Engineer: The target is the ACT domain-containing protein from Desulfosarcina ovata: MTLNLKLLPDHLAVCRLPAKRAVPAWALSGTLHAIVWTTEETSIVCQAADVPEDVRAERGWRALAIDGPLDFALTGILVKIAQPLSDAGIPIFALSTFDTDYVLVKDSNLKRAINALAEAGHHVQSIP

The starting nanobody is: EVQLVESGGGLVQAGGSLRLSCVASGITLSDDSVAWYRQPPGNERDWVATIFKEITEYADSVKGRFTVSRDNAKNTLYLQMNSLEPEDTATYYCWDISDDIWGQGTLVTVSS

A model of the two together, with the target as the first chain:
């Protein structure tokens, strides 16, 4: 199955804050931002440029969005993207929304990721 | 310096043909996924065609009229545009998807 993905313009960071932290104002900009609270941490994906320098973060991520909306009954959609990246030895950070899945790769891996996806028959497109 | 430079745009009458070129420097196109996009006046960029290795894909609106090709020796991507219609009027951009680099665009105007 061929999937269409969009390369988002955002340059993202994945940030770690202590559990139950209120949503910081700096986390709320860009095309994609996400906050997940667990009993162990507050995990944030947001524009890397907005992250304060004293915040524990992994910078240098780019996001590939699977074109949605995806039917909840579909299986294996994320794995169709994750498998070729895994086979190429590319670490990912994945997250899902109501409409679709997002796969993040480091900037340094972007060329290899795009080529692995194209080799698997998937198409990466620009956001309009 | 890494750049893509489009050329070959201009004014053409409906039914005519143009060939666009996209010349790369500082990167090698032969291993990359590379695409043509177009931006009609006052509108968003639309996908036109993509080439990766020998695999080509086209937007439905251009199938049968446009052909994307690559000359690896010249490090150049081409878009042959035939049977042009006024709706094809746009600035045409090339995008090296693998390196995430865009050209500056070349304007195509199709008059009735």
């Amino acid at each position: 199955m061929t999937l269409n993905l969009k390369l988002l313009p955002d340059h993202l960071a994945v940030c770690r804050l202590p559990a139950k932290r209120a949503v910081p104002a700096w986390a709320l900009s860009g095309t994609l931002h996400a906050i997940v609270w667990t009993t162990e941490e507050t995990s944030i994906v947001c524009q890397a440029a907005d992250v304060p320098e004293d915040v524990r973060a992994e910078r240098g991520w780019r996001a590939l969005a699977i074109d949605g909306p995806l039917d909840f009954a579909l299986t294996g959609i994320l794995v169709k993207i994750a498998q070729p990246l895994s086979d190429a030895g590319i670490p990912i950070f994945a997250l899902s929304t109501f409409d679709t899945d997002y796969v993040l790769v480091k900037d340094s891996n972007l060329k290899r990721a795009i080529n692995a996806l194209a080799e698997a028959g998937h198409h990466v497109q620009s956001i309009p | 310096e890494v750049q893509l430079v489009e050329s070959g745009g201009g004014l053409v009458q409906a039914g005519g043909s143009l060939r666009l070129s996209c010349v790369a420097s500082g990167i090698t196109l032969s291993d990359d996924s590379v695409a043509w996009y177009r931006q009609p006046p006052g509108n968003e960029r639309d996908w036109v065609a993509t080439i990766f290795k020998e695999i080509t894909e086209y937007a439905d609106s251009v199938k049968g009229r446009f052909t994307v090709s690559r000359d690896n020796a010249k490090n150049t991507l081409y878009l042959q545009m035939n049977s042009l219609e006024p709706e094809d009027t746009a600035t045409y951009y090339c995008w090296d998807i693998s390196d995430d680099i865009w050209g500056q665009g070349t304007l195509v105007t199709v008059s009735s």

Analyst: Every structure and outcome here is a prediction, not a laboratory measurement.

Engineer: The binder's CDR2 rests Phe52 against target Ala118 and Glu119, and Glu57 against target His123. With Phe52→His and Glu57→Tyr, would it be a poorer binder?

Analyst: Yes, it is predicted to be poorer, so the starting design remains the reference. No reliable pose emerges to show which substitution matters.

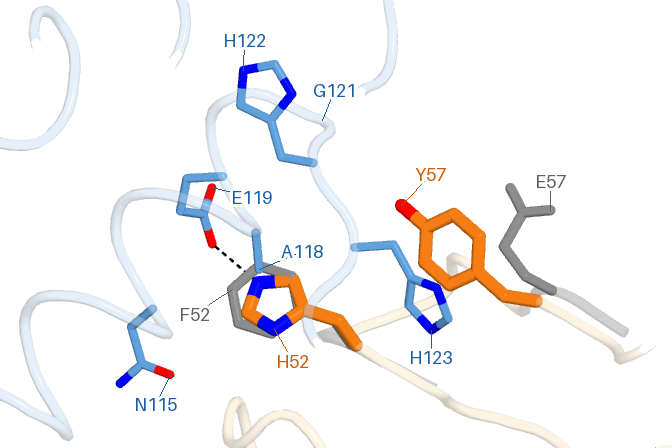
Phe52→His and Glu57→Tyr, old side chains gray and new ones orange, near target Ala118, Glu119 and His123 in blue. Each close-up shows one of several predicted models, with close polar atoms joined by dashes; only those that persist from model to model count as bonds in the text.

Engineer: Binder Asp32 in CDR1 and Asp99 in CDR3 form salt bridges with target Lys111, while binder Asp100 pairs with target Arg62 and touches Leu7. What is expected of Asp32→Gln, Asp99→Trp and Asp100→Trp?

Analyst: Binding is likely much impaired. The mutant has no dependable pose; lost charge pairing and added bulk could both contribute.

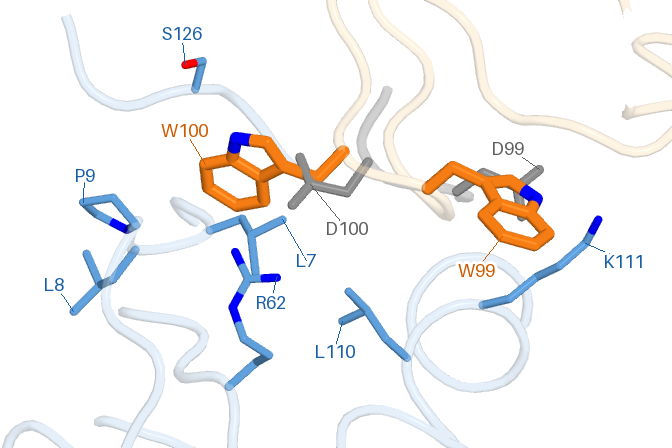
Asp99→Trp and Asp100→Trp, overlaid on the reference pose, near target Leu7, Arg62 and Lys111.

Engineer: Binder Asp31 grazes target Asn115, and binder Lys53 forms a salt bridge with target Glu119. Is binding impaired by Asp31→His with Lys53→Asn?

Analyst: Yes, severely, in the prediction. The binder's placement becomes uncertain. Losing the salt bridge is a plausible cause, though neither substitution is isolated.

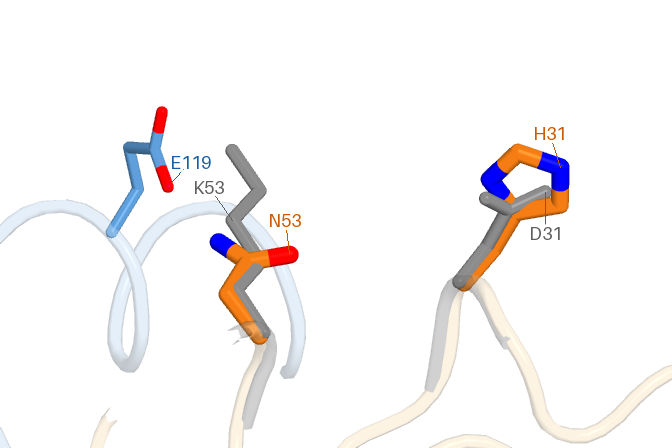
Asp31→His and Lys53→Asn, overlaid on the reference pose, with target Glu119.

Engineer: Does Phe52→Asn alone, replacing the ring against target Ala118 and Glu119, give a stronger or weaker binder?

Analyst: A far weaker one is predicted, with no settled pose. A small polar amide probably cannot replace the ring's broad contact with this helix.

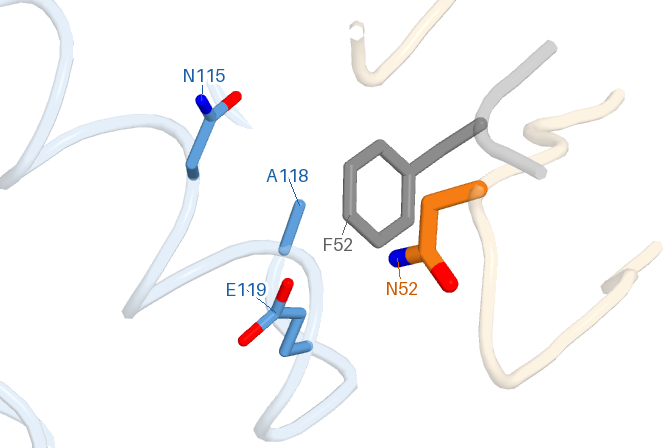
Phe52→Asn beside target Asn115, Ala118 and Glu119.

Engineer: Ile55 in CDR2 has no consistent target contact. Would Ile55→Lys make a poorer binder?

Analyst: No, a better one is predicted, and it becomes the reference. The lysine only brushes target Ala118 and Gly121, which hardly explains the gain.

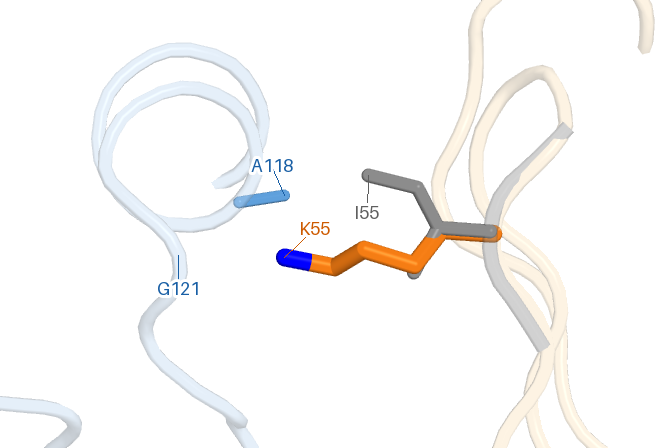
Ile55→Lys near target Ala118 and Gly121.

Engineer: Binder Thr28 grazes target Lys111, and binder Glu57 touches target His123. In CDR3, Ser98 nestles against target Lys111 and Ile114 and hydrogen-bonds to Asn115. What is expected of Thr28→Arg, Glu57→Leu and Ser98→Ile?

Analyst: Likely much poorer binding than the reference. No trustworthy pose emerges. Isoleucine may crowd the serine's site and cannot supply its hydroxyl, but the other substitutions could contribute.

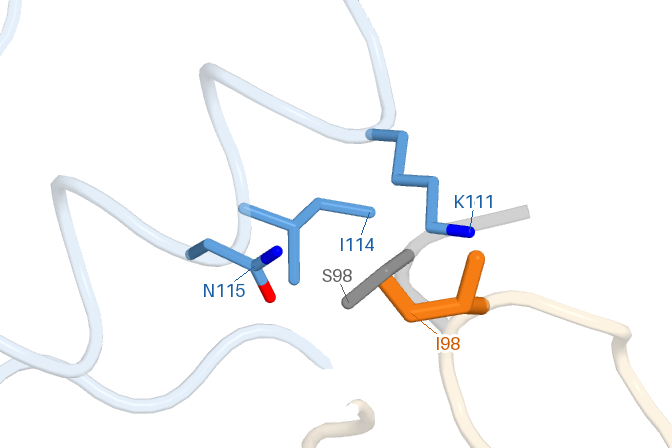
Ser98→Ile beside target Lys111, Ile114 and Asn115.

Engineer: Binder Phe52 now lies against target Asn115 too, while binder Glu57 and Ser98 keep those contacts. Do Phe52→Tyr, Glu57→Ser and Ser98→Thr impair binding?

Analyst: Yes, modelled binding is impaired. The new serine and threonine hydrogen-bond to target His123 and Asn115 respectively, but the pose shifts, and the tyrosine packs only against target Glu119. Binder Asp32 loses its salt bridge, and framework Tyr37 moves its hydrogen bond from the backbone of target Ser126 to Val124. The new bonds apparently do not compensate.

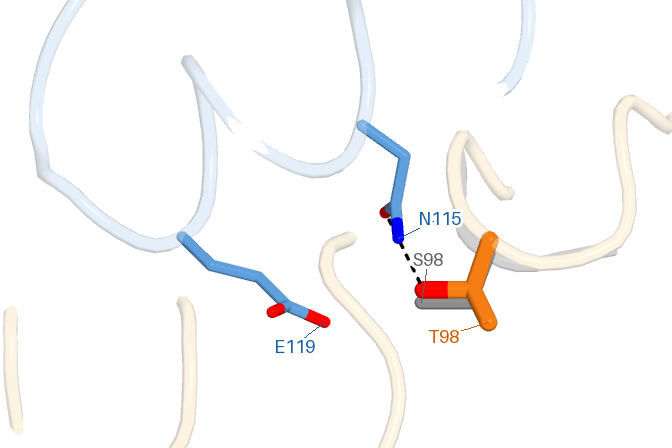
Ser98→Thr, with the reference overlaid on the mutant's pose, and target Asn115 and Glu119.

Engineer: Take Thr28→Arg with Phe52→Tyr, where the threonine skims target Lys111 and the ring covers target Asn115, Ala118 and Glu119. Stronger or weaker?

Analyst: Weaker, as computed. The tyrosine keeps that packing and adds a hydrogen bond to target Glu119, while the arginine finds no lasting partner. These contacts leave the decline unexplained.

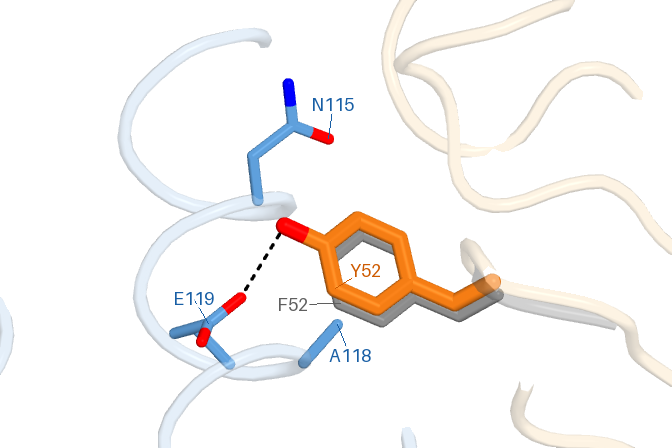
Phe52→Tyr beside target Asn115, Ala118 and Glu119.

Engineer: Suppose Glu57→Lys reverses the charge resting on target His123. Would the binder be poorer?

Analyst: No, it is predicted to be about as good, and the reference stays. Lysine also leans on the histidine, suggesting that charge matters little here.

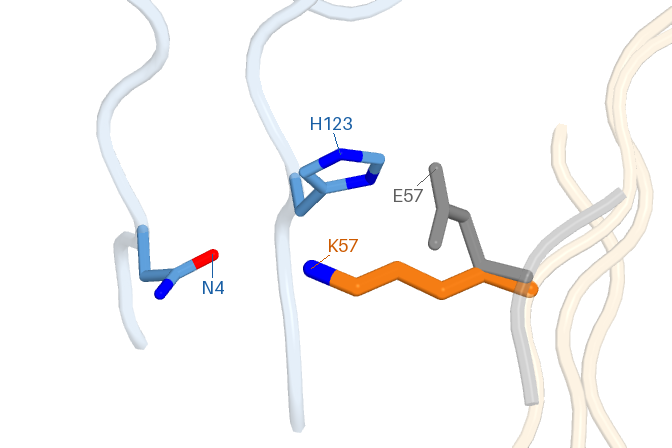
Glu57→Lys with target Asn4 and His123.

Engineer: In CDR1, Thr28 grazes target Lys111, and Ser33 skims target Ile114, Asn115 and Ala118. In CDR3, Ile97 sits against target Ile114 and Val124. What is expected of Thr28→Asp, Ser33→Val and Ile97→Val?

Analyst: Binding is likely much improved, and this becomes the reference. Binder Val33 packs against target Ile114, binder Val97 keeps the isoleucine's contacts, and binder Asp28 still only grazes the lysine. Binder Asp31 gains a backbone hydrogen bond to target Asn115. A better hydrophobic fit may be responsible, though no substitution can be credited alone.

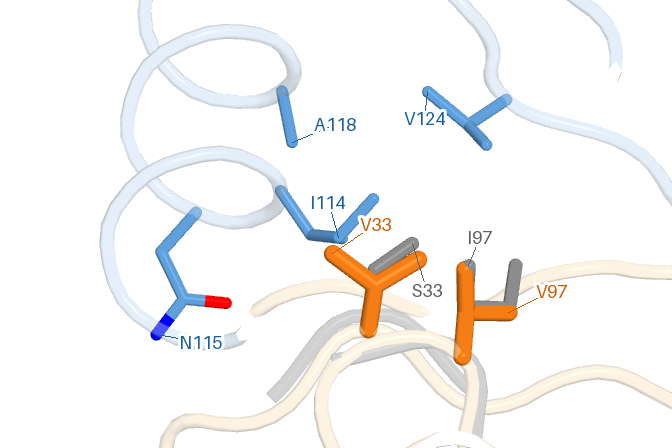
Ser33→Val and Ile97→Val around target Ile114 and Val124.

Engineer: Binder Ser98 hydrogen-bonds to target Asn115, and binder Asp100 pairs with target Arg62. Is binding impaired by Ser98→Thr with Asp100→Lys?

Analyst: Yes, a large loss is predicted, without a credible pose. Lysine may repel the arginine, and threonine's extra methyl may crowd the helix.

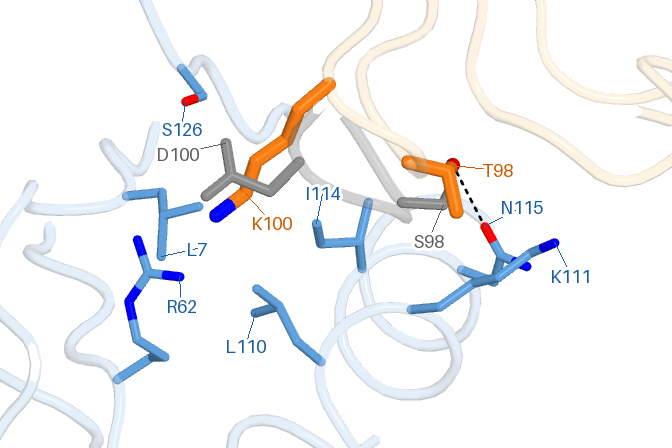
Ser98→Thr and Asp100→Lys near target Arg62, Lys111 and Asn115.

Engineer: Binder Val34 has no regular target contact, while binder Asp99 forms a salt bridge with target Lys111. Is the mutant with Val34→Leu and Asp99→Thr stronger or weaker?

Analyst: Stronger, by prediction, making it the new reference. The leucine makes no steady contact either, and the threonine just brushes target Leu110 and Lys111. That salt bridge seems dispensable, but the contacts do not explain the improvement.

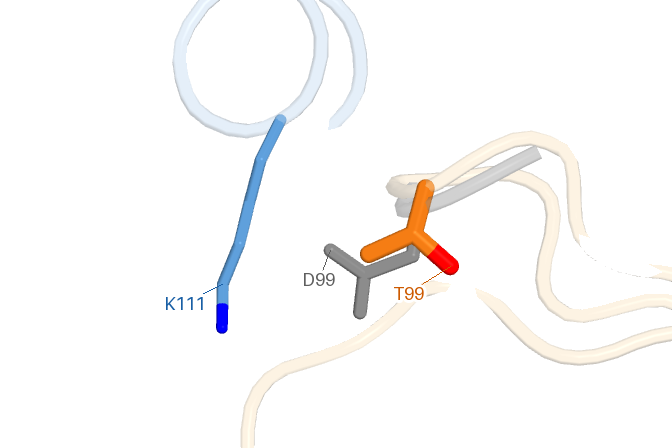
Asp99→Thr beside target Lys111.

Engineer: Binder Ser98 fits against target Lys111 and Ile114, bonding to Asn115 and, backbone to backbone, to Lys111. Would Ser98→Leu make a poorer binder?

Analyst: Yes, a far poorer one is predicted, and its placement is unresolved. This lone substitution suggests the site needs serine's small size, its hydroxyl, or both.

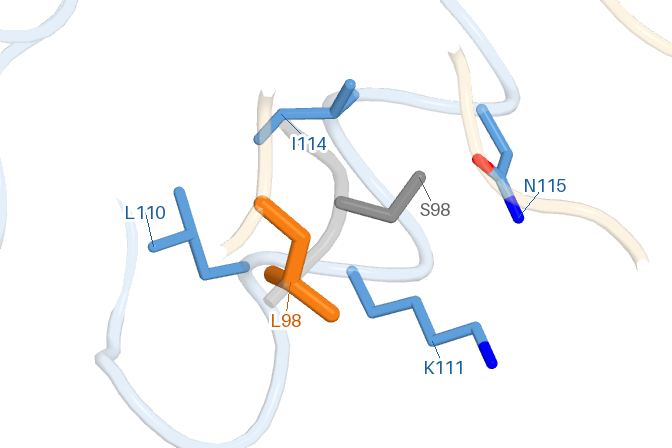
Ser98→Leu near target Lys111, Ile114 and Asn115.

Engineer: What is expected of Ser98→Tyr with Asp100→Arg, replacing that same serine and the partner of target Arg62?

Analyst: Likely a steep drop in binding. With no reliable pose, I can only infer crowding by the ring and repulsion between the arginines.

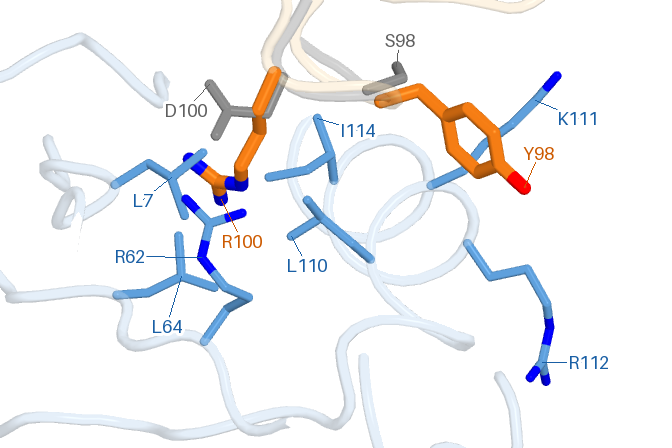
Ser98→Tyr and Asp100→Arg, overlaid on the reference pose, near target Arg62, Lys111 and Ile114.

Engineer: Is binding impaired by Ser98→His alone, at the contact with target Lys111, Ile114 and Asn115?

Analyst: Yes, computed binding falls sharply, and no clear pose remains. Histidine can form hydrogen bonds, so polarity alone seems insufficient and size probably matters.

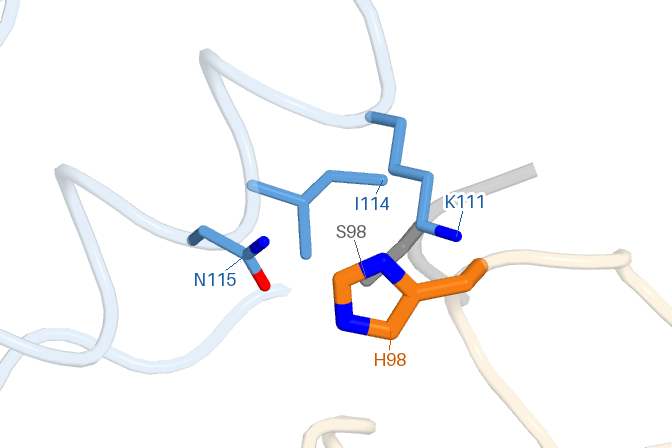
Ser98→His beside target Lys111, Ile114 and Asn115.

Engineer: Trp95 in CDR3 lies across target Leu7, Gln125 and Ser126. Does Trp95→Leu give a stronger or weaker binder?

Analyst: A much weaker one is expected. Leucine scarcely reaches target Ser126, and framework contacts rearrange, with binder Tyr37 and Trp102 no longer packing on that serine. The broad indole probably fills space against the target's strands that leucine cannot.

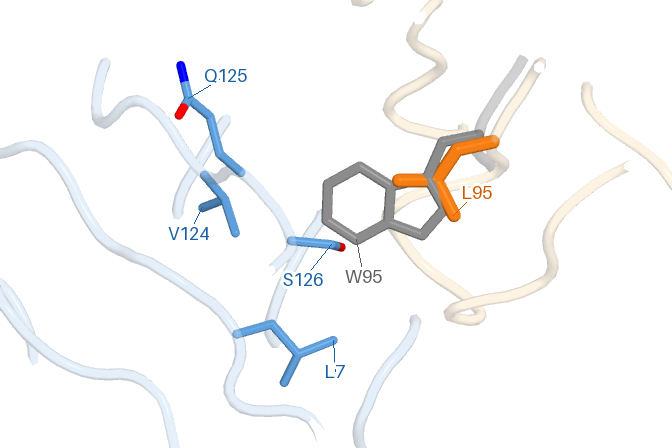
Trp95→Leu near target Leu7, Gln125 and Ser126.

Engineer: Binder Asp28 lightly touches target Lys111. Would Asp28→Gly make a poorer binder?

Analyst: No, predicted binding is about the same, so the reference stays. Glycine makes no steady contact, suggesting that this peripheral side chain contributes little.

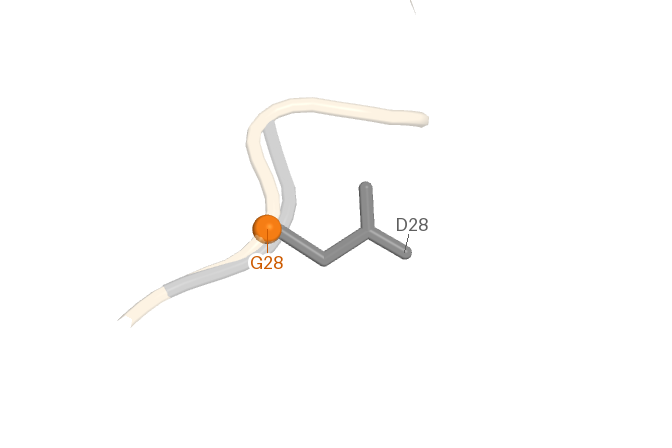
Asp28→Gly, with no target residue close enough to draw.

Engineer: Which design is best overall?

Analyst: The one carrying Thr28→Asp, Ser33→Val, Val34→Leu, Ile55→Lys, Ile97→Val and Asp99→Thr. It has a confidently modelled interface and is predicted to bind far better than the start: EVQLVESGGGLVQAGGSLRLSCVASGIDLSDDVLAWYRQPPGNERDWVATIFKEKTEYADSVKGRFTVSRDNAKNTLYLQMNSLEPEDTATYYCWDVSTDIWGQGTLVTVSS

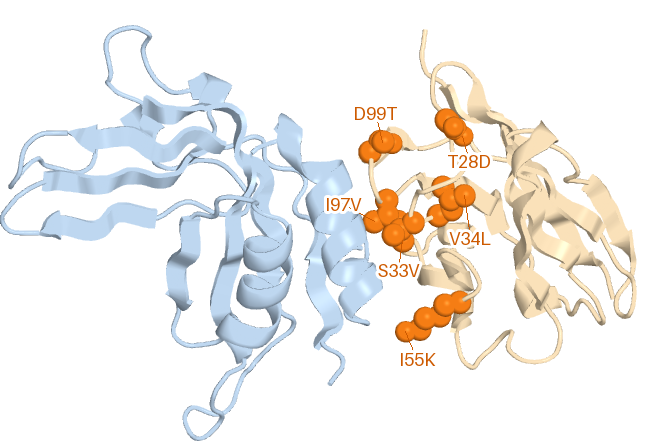
The whole final complex, target pale blue and binder pale orange, with side chains that differ from the start as orange spheres.

Engineer: What does this target want from a binder?

Analyst: Along the target helix from Lys111 to Glu119, the predictions favor a binder with small, hydrogen-bonding Ser98 and aromatic Phe52, plus compact hydrophobic Val33 and Val97 against target Ile114. Against the strands they favor the binder's broad Trp95, flanked by framework Tyr37 and Trp102.

The favored design also keeps binder Asp32, Lys53 and Asp100 opposite target Lys111, Glu119 and Arg62 respectively, although none is changed alone. Binder Lys55 helps, as does Leu34 together with Thr99, for unclear reasons, while positions 28 and 57 allow some variation.

The predictions argue against enlarging binder Ser98, shrinking Trp95 or replacing Phe52 and, less certainly, against placing a positive charge opposite target Arg62.